Two helices on a ribosome-associated protein: a walk through one binder design

Our target is a protein of the HPF/RaiA family from Thiohalocapsa, possibly one domain of a longer chain. Proteins of this family are known for binding ribosomes, often when cells stop growing. Here is the target chain:

Target: MSVRITGDTLALDRKLNRRINRLAADLGQSAPDQPLDLQARIAEEFDQLRGHRVRCELVATLPGKRQIIVREAQKKAEDAIDAAFGGLRTKLRRLRIRSLSKAGAADDLRATGT

Against it we set a small helical protein of 68 residues, and this is where it begins:

Starting binder: SRRNRRALREFLRRLSAMAAAGATEEELFVFFKAYKRWLREQGYPPSVELGVSHLHFGVLEEAERRAN

Predicted structure:
């Protein structure tokens, strides 16, 4: 797993960098059979309805150039990072379940001769 | 450096004065972005821009605390 952190000057914050790298490492350990590249982009923004926020965008690139994108924004940078990794973990889990379900369905059809 | 610390103090002074004068959160954000751009144009290191971001968070937290 590779991790690249970009964005505005928040991307230089050592505390935020450590948090992103820790969460990425945890993610890689939970799915060691699927190598992925991760880009994390963090920046301050202003939202007309919600005011000042930090946006965290995660782009996970899987084998075969498939991409999963998660975007979260929160008042605090740590919360935006945590929410984005939570969303990414959920999407990766759903992808794995869908893949296992499809494989099982194929085996069932072959076994029954249908 | 002394130049860097002065730039940060000036940002805090101006942003706090704007907040005290009733500037909206959006007006504070516009100033914040302009100040970071000015720092870059003047050749300040990115660590000074990061300091500006931290001060901006501090002013917003204080304003929210006073509103409660």
């Amino acid at each position: 797993m590779s991790v690249r952190i970009t964005g505005d000057t928040l991307a230089l914050d050592r505390k935020l960098n450590r948090r992103i790298n820790r969460l990425a490492a945890d993610l890689g350990q939970s799915a060691p059979d699927q190598p992925l590249d991760l880009q994390a982009r963090i920046a301050e923004e202003f939202d007309q309805l919600r005011g000042h926020r930090v946006r965290c965008e995660l782009v996970a690139t899987l084998p075969g150039k498939r991409q999963i994108i998660v975007r979260e924004a929160q008042k605090k940078a740590e919360d935006a990072i945590d929410a984005a990794f939570g969303g990414l973990r959920t999407k990766l889990r759903r992808l794995r379940i869908r893949s296992l379900s499809k494989a099982g369905a194929a085996d069932d059809l072959r076994a029954t001769g249908t | 450096s002394r130049r860097n610390r002065r730039a940060l103090r000036e940002f805090l002074r101006r942003l706090s004065a704007m907040a005290a004068a009733g500037a909206t959160e959006e007006e504070l954000f516009v100033f914040f972005k302009a100040y970071k751009r000015w720092l870059r144009e003047q050749g300040y290191p990115p660590s000074v821009e990061l300091g500006v971001s931290h001060l901006h968070f501090g002013v917003l937290e204080e304003a929210e605390r006073r509103a409660n």

When I speak of binding, I mean a computer's prediction; structures and outcomes alike are modelled, and nobody has measured them.

Now the site. On the target, one patch brings together helix residues T9, L10 and L12, strand residues E44, E45, F46, R50, G51, H52 and V54, and loop residues D13, K75 and K76. So the binder meets grease, an aromatic ring, a histidine and charges of both signs. It answers with two helices, helix 2 and helix 3. In the starting model, binder residues E25, E26, F29, F32 and K36 reach the target from helix 2, and P46, E49, L50, S53, H54, H56, F57, L60 and E64 reach it from helix 3.

We change the binder step by step, and each mutant is compared with the incumbent, the best design so far. Try to guess each outcome before I give it.

1. The first mutation is H54L. If the binder undergoes it, the complex with the target is predicted to form far less readily, so the starting design remains the incumbent. Position 54 is on helix 3, where the binder's histidine hydrogen-bonds to the target's D13. For L54 the model finds no placement we can trust. My inference is that a greasy leucine, which cannot hydrogen-bond through its side chain, is a poor partner for a charged aspartate.

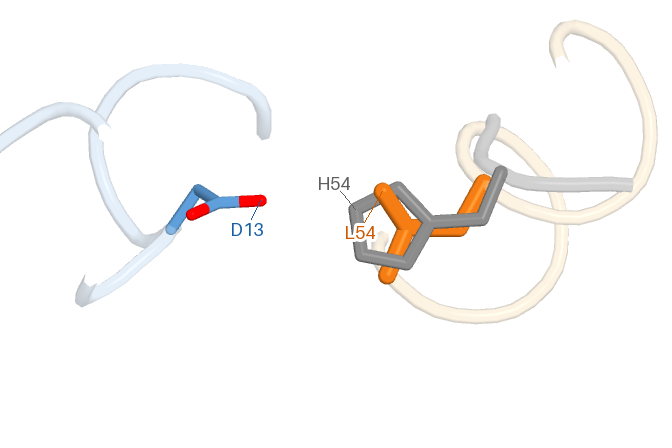
Close-up of H54L with the target's D13; the old side chain is gray, the new one orange and the target residue blue. The close-ups each come from a single predicted structure, whose polar contacts are dashed; the description keeps to bonds found in a majority of the models.

2. Next comes E26D, on helix 2. On this prediction, the mutation would make binding far weaker, and the incumbent stays. The original E26 lies against the target's F46 and hydrogen-bonds to Q48. Aspartate keeps the negative charge on a shorter side chain, but the model cannot place it reliably. Without a dependable position for D26, the contacts don't tell us why the drop is so large.

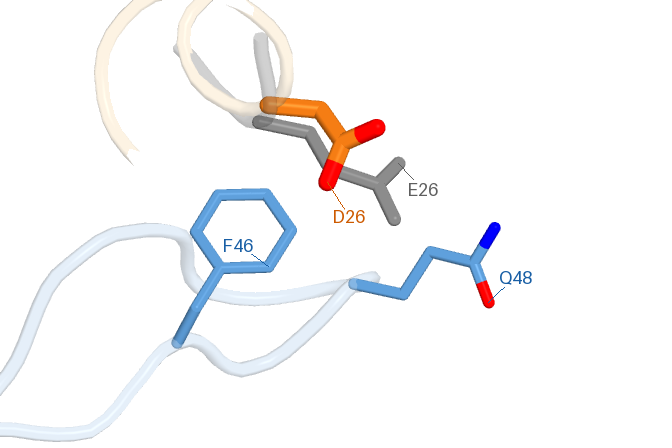
Close-up of E26D with the target's F46 and Q48.

3. This mutant carries two mutations, E25D and H54L. With both in place, binding to the target is predicted to be much weaker than for the incumbent, which is kept. E25, on helix 2, rests on F46, and its side chain hydrogen-bonds to the backbone of H52; H54 has its hydrogen bond to D13. Neither replacement gets a trustworthy placement. H54L alone already gives a large predicted loss, so this pair can't tell us how much, if anything, E25D adds.

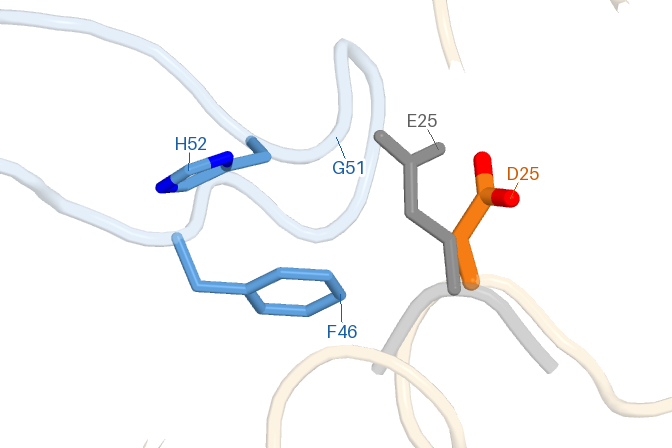
Close-up of E25D with the target's F46, G51 and H52.

4. Now H56K, on helix 3. H56K: a much better binder, as the model predicts, and it becomes the new incumbent. The histidine it replaces hydrogen-bonds to the target's E44 and lies against H52. K56 still covers H52, adds a hydrogen bond to it, and forms a salt bridge with E44. The likely reason is charge: lysine is positive, and E44 is negative.

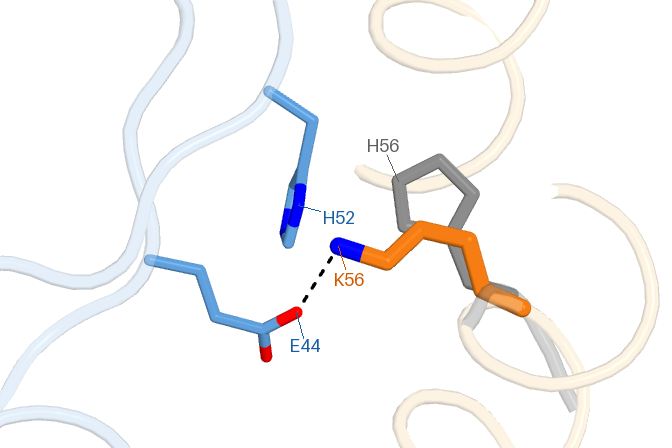
Close-up of H56K with the target's E44 and H52.

5. We stay on helix 3 for F57M. When you put this mutation into the binder, predicted affinity for the target falls, plainly though not drastically, and the H56K design remains the incumbent. F57 sits against the target's L10, E44 and V54. M57 keeps L10 and E44 but no longer reaches V54. I infer that methionine, though also hydrophobic, doesn't fill this spot as well as the broad aromatic ring.

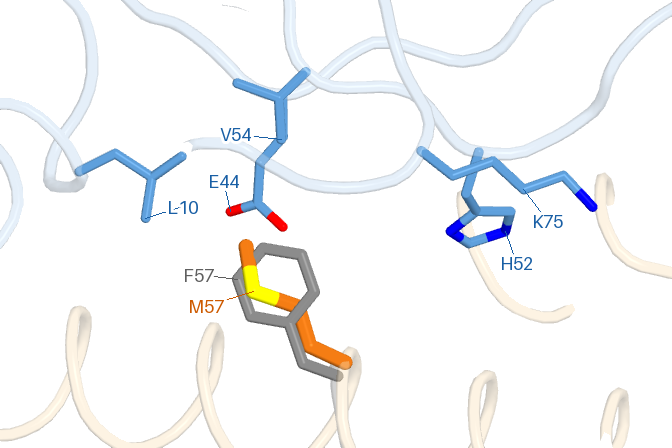
Close-up of F57M with the target's L10, E44, H52, V54 and K75.

6. Over to helix 2 for F29Y. If the binder undergoes this mutation, its complex with the target is expected to form more readily, and we carry it forward as the new incumbent. F29 touches E44, E45, F46 and H52. Y29 holds on to the last three and gives up E44, so a count of neighbours would not have forecast the gain. A possible reason is that tyrosine keeps the aromatic ring and adds a polar hydroxyl, which may suit a surface mixing charged and aromatic groups.

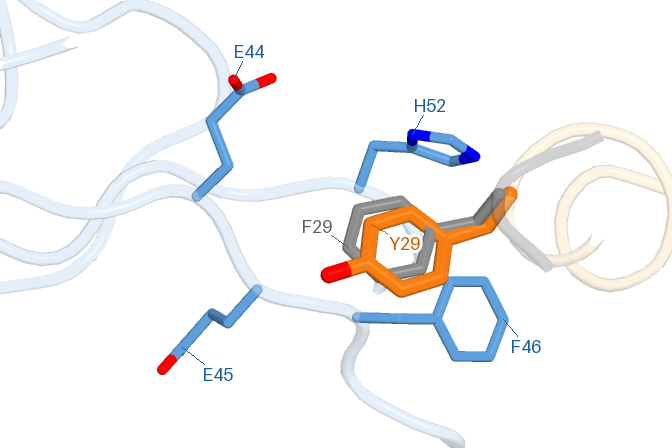
Close-up of F29Y with the target's E44, E45, F46 and H52.

7. The next mutation is F32K, also on helix 2. On this prediction, it would make binding far weaker, and the incumbent stands. F32 rests against the target's E44. On charge alone, a lysine beside a glutamate sounds attractive, yet the model cannot settle on a position for K32. The inference I'd offer is that the bulk and hydrophobic character of phenylalanine matter here, and that an opposite charge doesn't replace them.

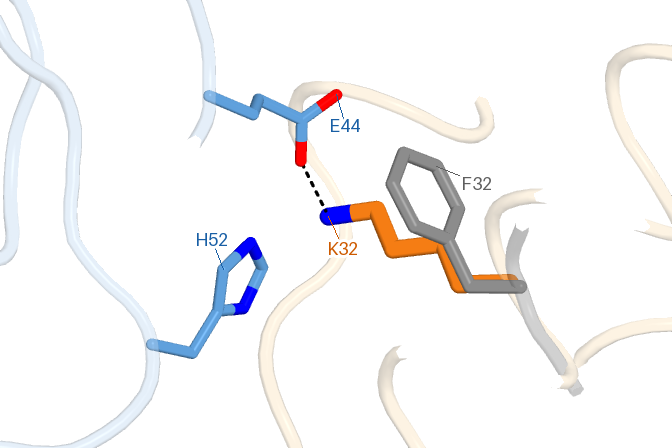
Close-up of F32K with the target's E44 and H52.

8. H54L returns, this time on the improved incumbent. With the mutation in place, binding to the target is predicted to be weaker than for the incumbent, which we keep. The drop is clear, but smaller than on the starting design. H54 again hydrogen-bonds to D13; L54 now has a modelled position, and it makes only slight contact with that aspartate. The same inference holds: leucine offers D13 no polar partner.

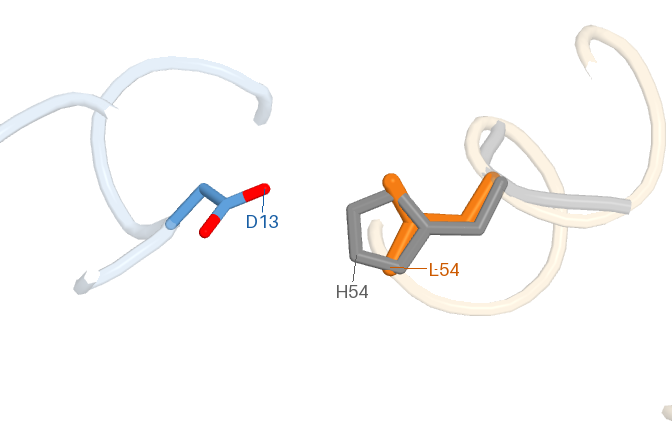
Close-up of H54L, on the later incumbent, with the target's D13.

9. Near the far end of helix 3 we try E64K. E64K: a much worse binder by the model's reckoning, and the incumbent stays. E64 forms a salt bridge with the target's K75 and lies against it. K64 puts a positive charge near that positive lysine, so attraction probably turns into repulsion. Elsewhere, the binder's E25 also loses its packing against H52.

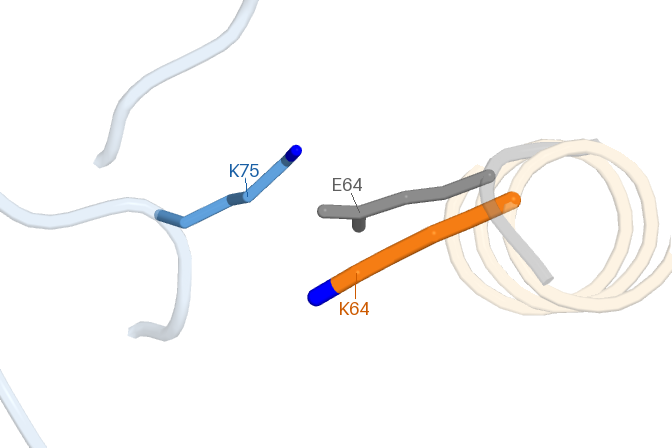
Close-up of E64K with the target's K75.

10. One turn back along helix 3, the mutation is L60G. When you put it into the binder, predicted affinity for the target falls a long way, and the incumbent is unchanged. L60 covers the target's H52. Glycine has no side chain to do that, and the model gives G60 no reliable placement. Loss of the hydrophobic side chain is the simplest inference; glycine also tends to loosen helices, which may add to the damage.

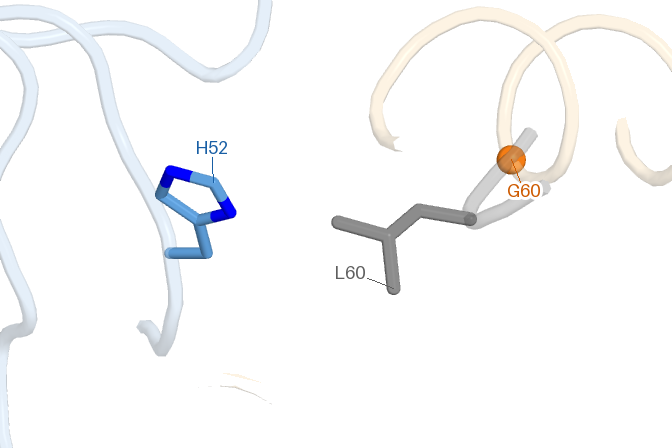
Close-up of L60G with the target's H52.

11. Two mutations together: Y29E on helix 2 and S53T on helix 3. If the binder undergoes both, its complex with the target is predicted to form far less readily, and we keep the incumbent. Y29 touches E45, F46 and H52; E29 drops E45 but gains a hydrogen bond to H52. S53 hydrogen-bonds to E44; T53 keeps that bond and also touches E44 and L10. Even K36 gains a salt bridge with E44, and L50 reaches T9. So the contacts don't explain the fall. One suspicion is the new negative charge near E44 and E45, but the pair cannot separate the two mutations.

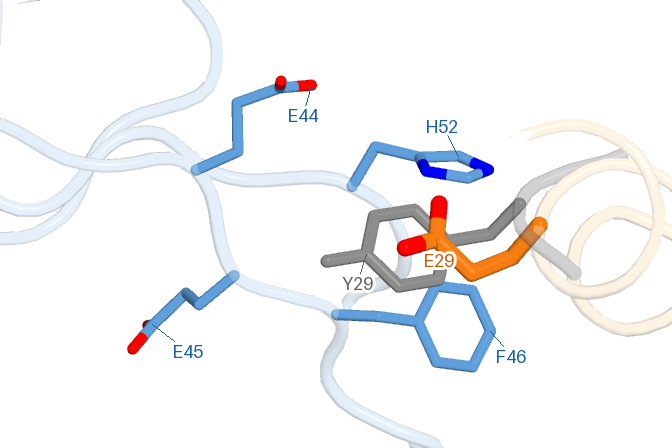
Close-up of Y29E with the target's E44, E45, F46 and H52.

12. Back near the end of helix 3, we make E61K. On this prediction, the mutation would make binding weaker, by a clear but not extreme margin, and the incumbent remains. E61 has a salt bridge with the target's K76, whereas K61 makes no lasting contact. Around it, E25 gains packing on F46 and G51 but loses its backbone hydrogen bond to H52, and F57 gains H52. The likeliest reason is again charge: a lysine facing a lysine cannot replace the lost attraction.

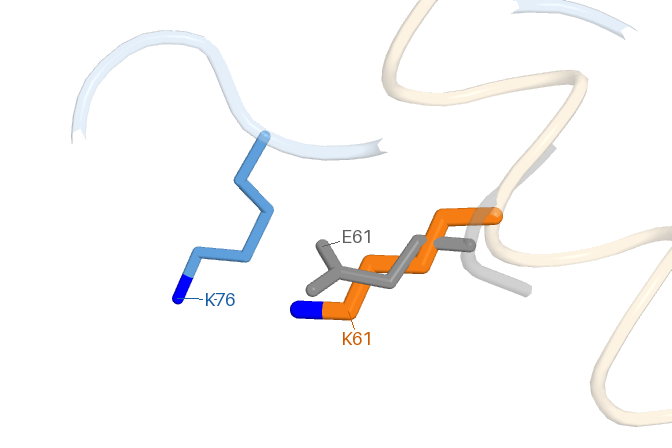
Close-up of E61K with the target's K76.

13. Another pair: E26A on helix 2 and E49D on helix 3. With both in place, binding to the target is predicted to be stronger than for the incumbent, so this mutant takes over. E26 touches F46 and hydrogen-bonds to Q48; A26 keeps F46 and gives up Q48. E49 only rests on T9, while D49 also hydrogen-bonds to it. K36 gains a salt bridge with E44. We can't say which mutation earns the gain. We do learn that losing the Q48 bond need not be costly, so that loss alone is a doubtful explanation for the earlier failure of E26D.

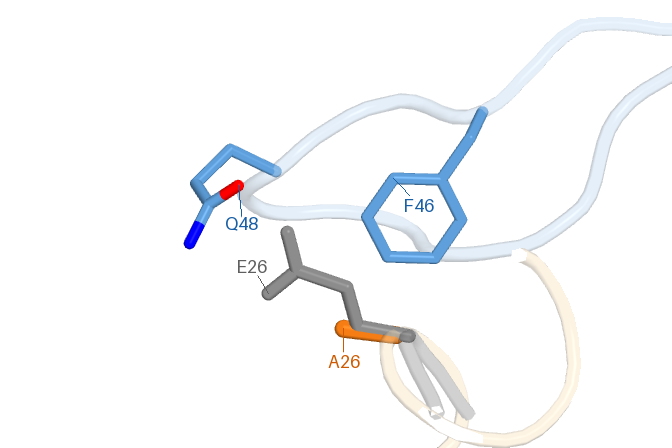
Close-up of E26A with the target's F46 and Q48.

14. A modest change on helix 2: L28V. L28V: a worse binder, the model predicts, by a plain margin, and the incumbent holds its place. L28 sits at the rim of the interface, just grazing the target's H52, and V28 does the same. The contacts therefore give no reason for the drop. Valine is smaller and generally less at home in a helix than leucine, so the cause may lie within the binder, but that is a guess.

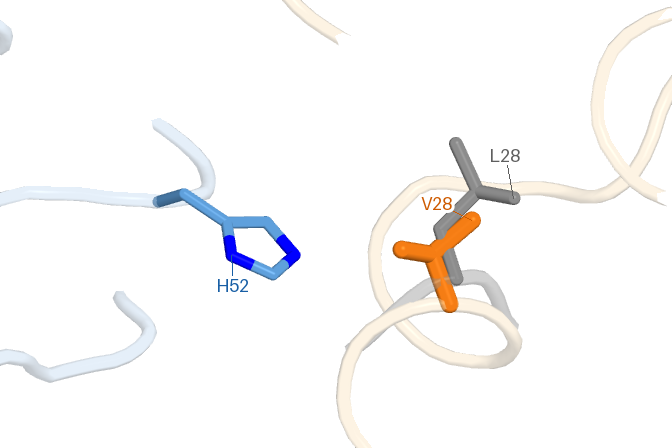
Close-up of L28V with the target's H52.

15. Here K33Q, on helix 2, is paired with F57M, on helix 3. When you put both into the binder, predicted affinity for the target falls, again plainly, and the incumbent stays. Residue 33 has no lasting contact with the target as either lysine or glutamine. At 57, phenylalanine touches L10, E44 and V54, and methionine once more loses V54. F57M alone was also predicted to be worse, on an earlier incumbent, so it is a reasonable suspect, though this pair doesn't prove it.

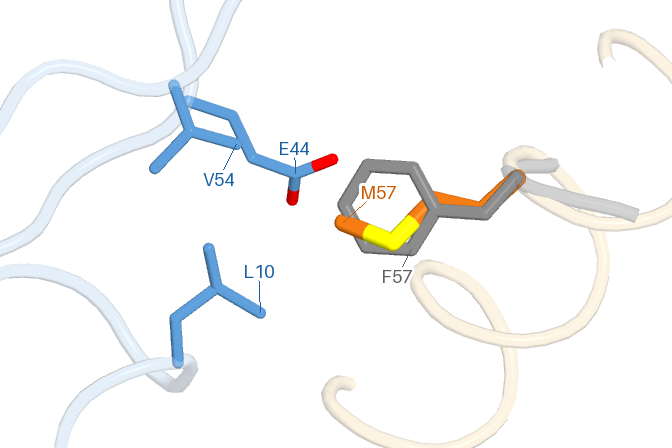
Close-up of F57M, from the pair with K33Q, with the target's L10, E44 and V54.

16. On helix 3 we turn to S53Q. If the binder undergoes this mutation, its complex with the target is predicted to form far less readily, so the incumbent is kept. S53 hydrogen-bonds to the target's E44. Glutamine can hydrogen-bond too, but it is much longer, and the model finds no dependable place for it. I infer that size is the trouble, and that this position has little room to spare.

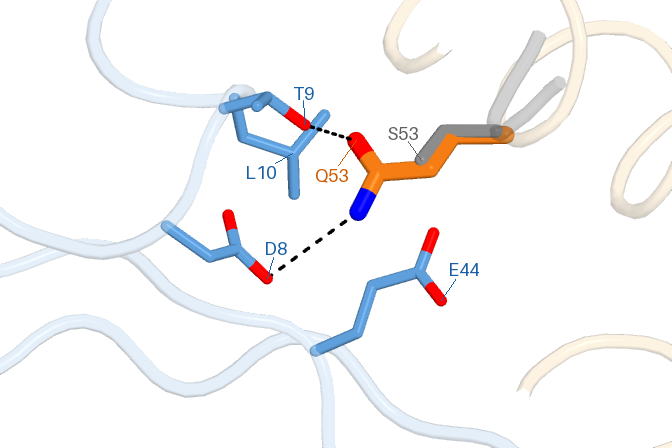
Close-up of S53Q with the target's D8, T9, L10 and E44.

17. At position 49, where the incumbent now has aspartate, we test D49K. On this prediction, the mutation would make binding far weaker, and the incumbent stays. D49 touches T9 and hydrogen-bonds to it; K49 still touches T9 but makes no such bond. The salt bridge between the binder's K36 and the target's E44 disappears as well. The lost polar contacts are a plausible reason, and lysine is both longer than aspartate and opposite in charge.

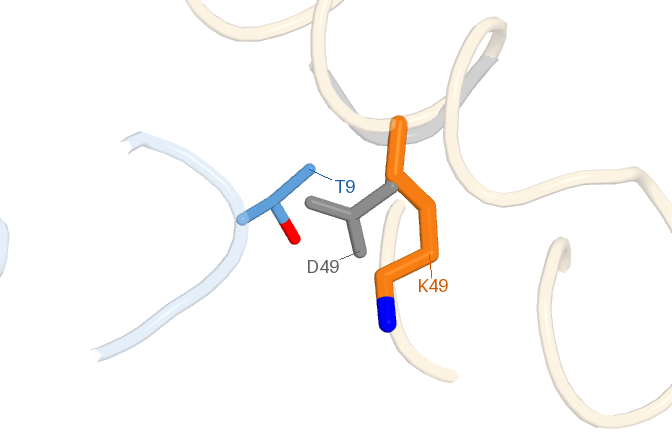
Close-up of D49K with the target's T9.

18. At the start of the helix 2 contact surface, the mutation is E25S. With it in place, binding to the target is predicted to be much weaker than for the incumbent, which remains. E25 does several jobs: it covers F46 and H52, its side chain hydrogen-bonds to the backbone of H52, and its own backbone hydrogen-bonds to H52 as well. S25 has no trustworthy placement. Serine is polar but much shorter, so it probably can't cover or reach as much.

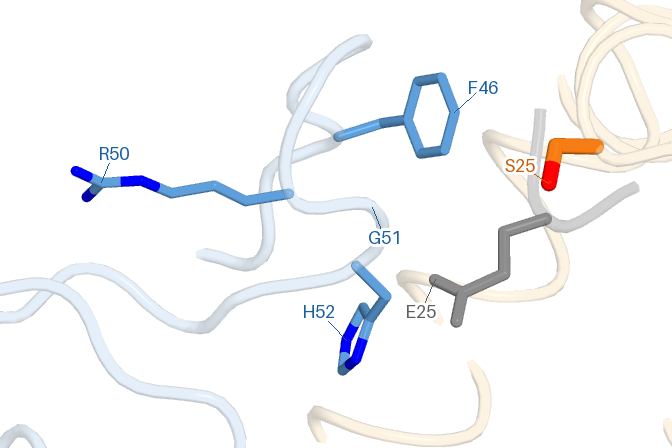
Close-up of E25S with the target's F46, R50, G51 and H52.

19. Finally we revisit position 29 with Y29H. Y29H: no real change in binding, according to the model, and the incumbent keeps its place. Y29 touches E45, F46 and H52; H29 keeps F46 and H52 and lets E45 go. Both side chains are aromatic rings with some polar character, which may be why one stands in for the other.

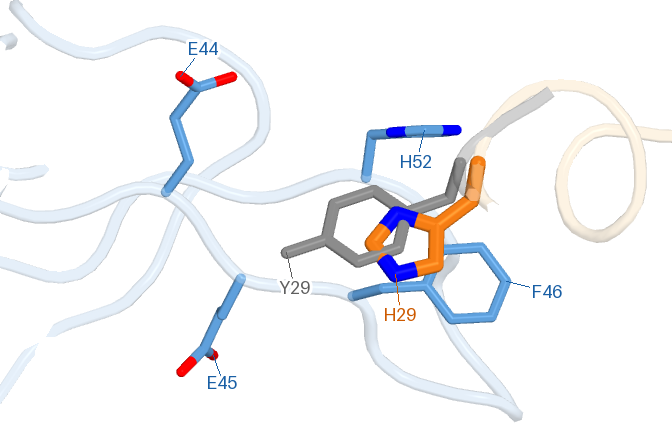
Close-up of Y29H with the target's E44, E45, F46 and H52.

The best design is therefore the mutant from paragraph 13. It differs from the starting binder by F29Y, H56K, E26A and E49D, and it is predicted to bind far better than that start.

Final binder: SRRNRRALREFLRRLSAMAAAGATEAELYVFFKAYKRWLREQGYPPSVDLGVSHLKFGVLEEAERRAN

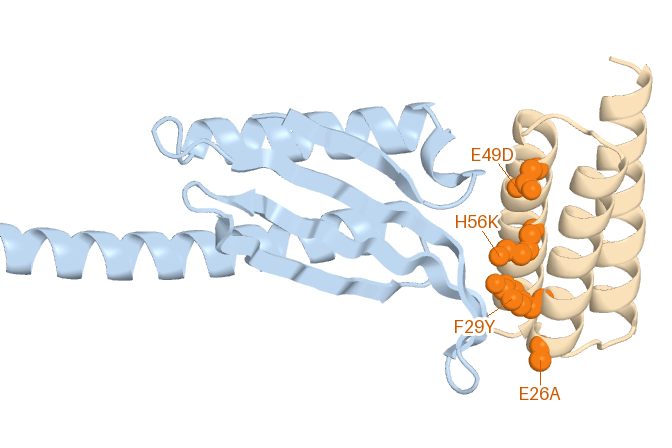
The whole final complex, with the target in pale blue, the binder in pale orange, and the side chains that differ from the start as orange spheres.

So what does this target want from a binder? The predictions favor two helices that match its chemistry patch by patch. Around E44, they favor a lysine at 56 and a small serine at 53; glutamine at 53 does badly, and threonine was only tried alongside Y29E. Phenylalanine suits 32 and 57, where lysine and methionine respectively do worse. Over F46 and H52, they favor glutamate at 25, leucine at 60, and a ring with some polarity at 29, where tyrosine and histidine come out about level.

At the edges, charge and polarity guide the choice. Glutamates at 61 and 64 suit the target's lysines K76 and K75, and a lysine at either place is predicted to hurt. Histidine at 54 suits D13 better than leucine does. Aspartate at 49 is favored over lysine beside T9, while its advantage over glutamate was seen only together with E26A. Alanine at 26 carries the same doubt, though aspartate there looks poor.

What to avoid, then, is like charge against like, a greasy side chain where the target offers a charge to bond with, and cutting away side chains that cover F46 or H52. Keep one caution from L28V: a mutation can be predicted to hurt even when its contacts look unchanged.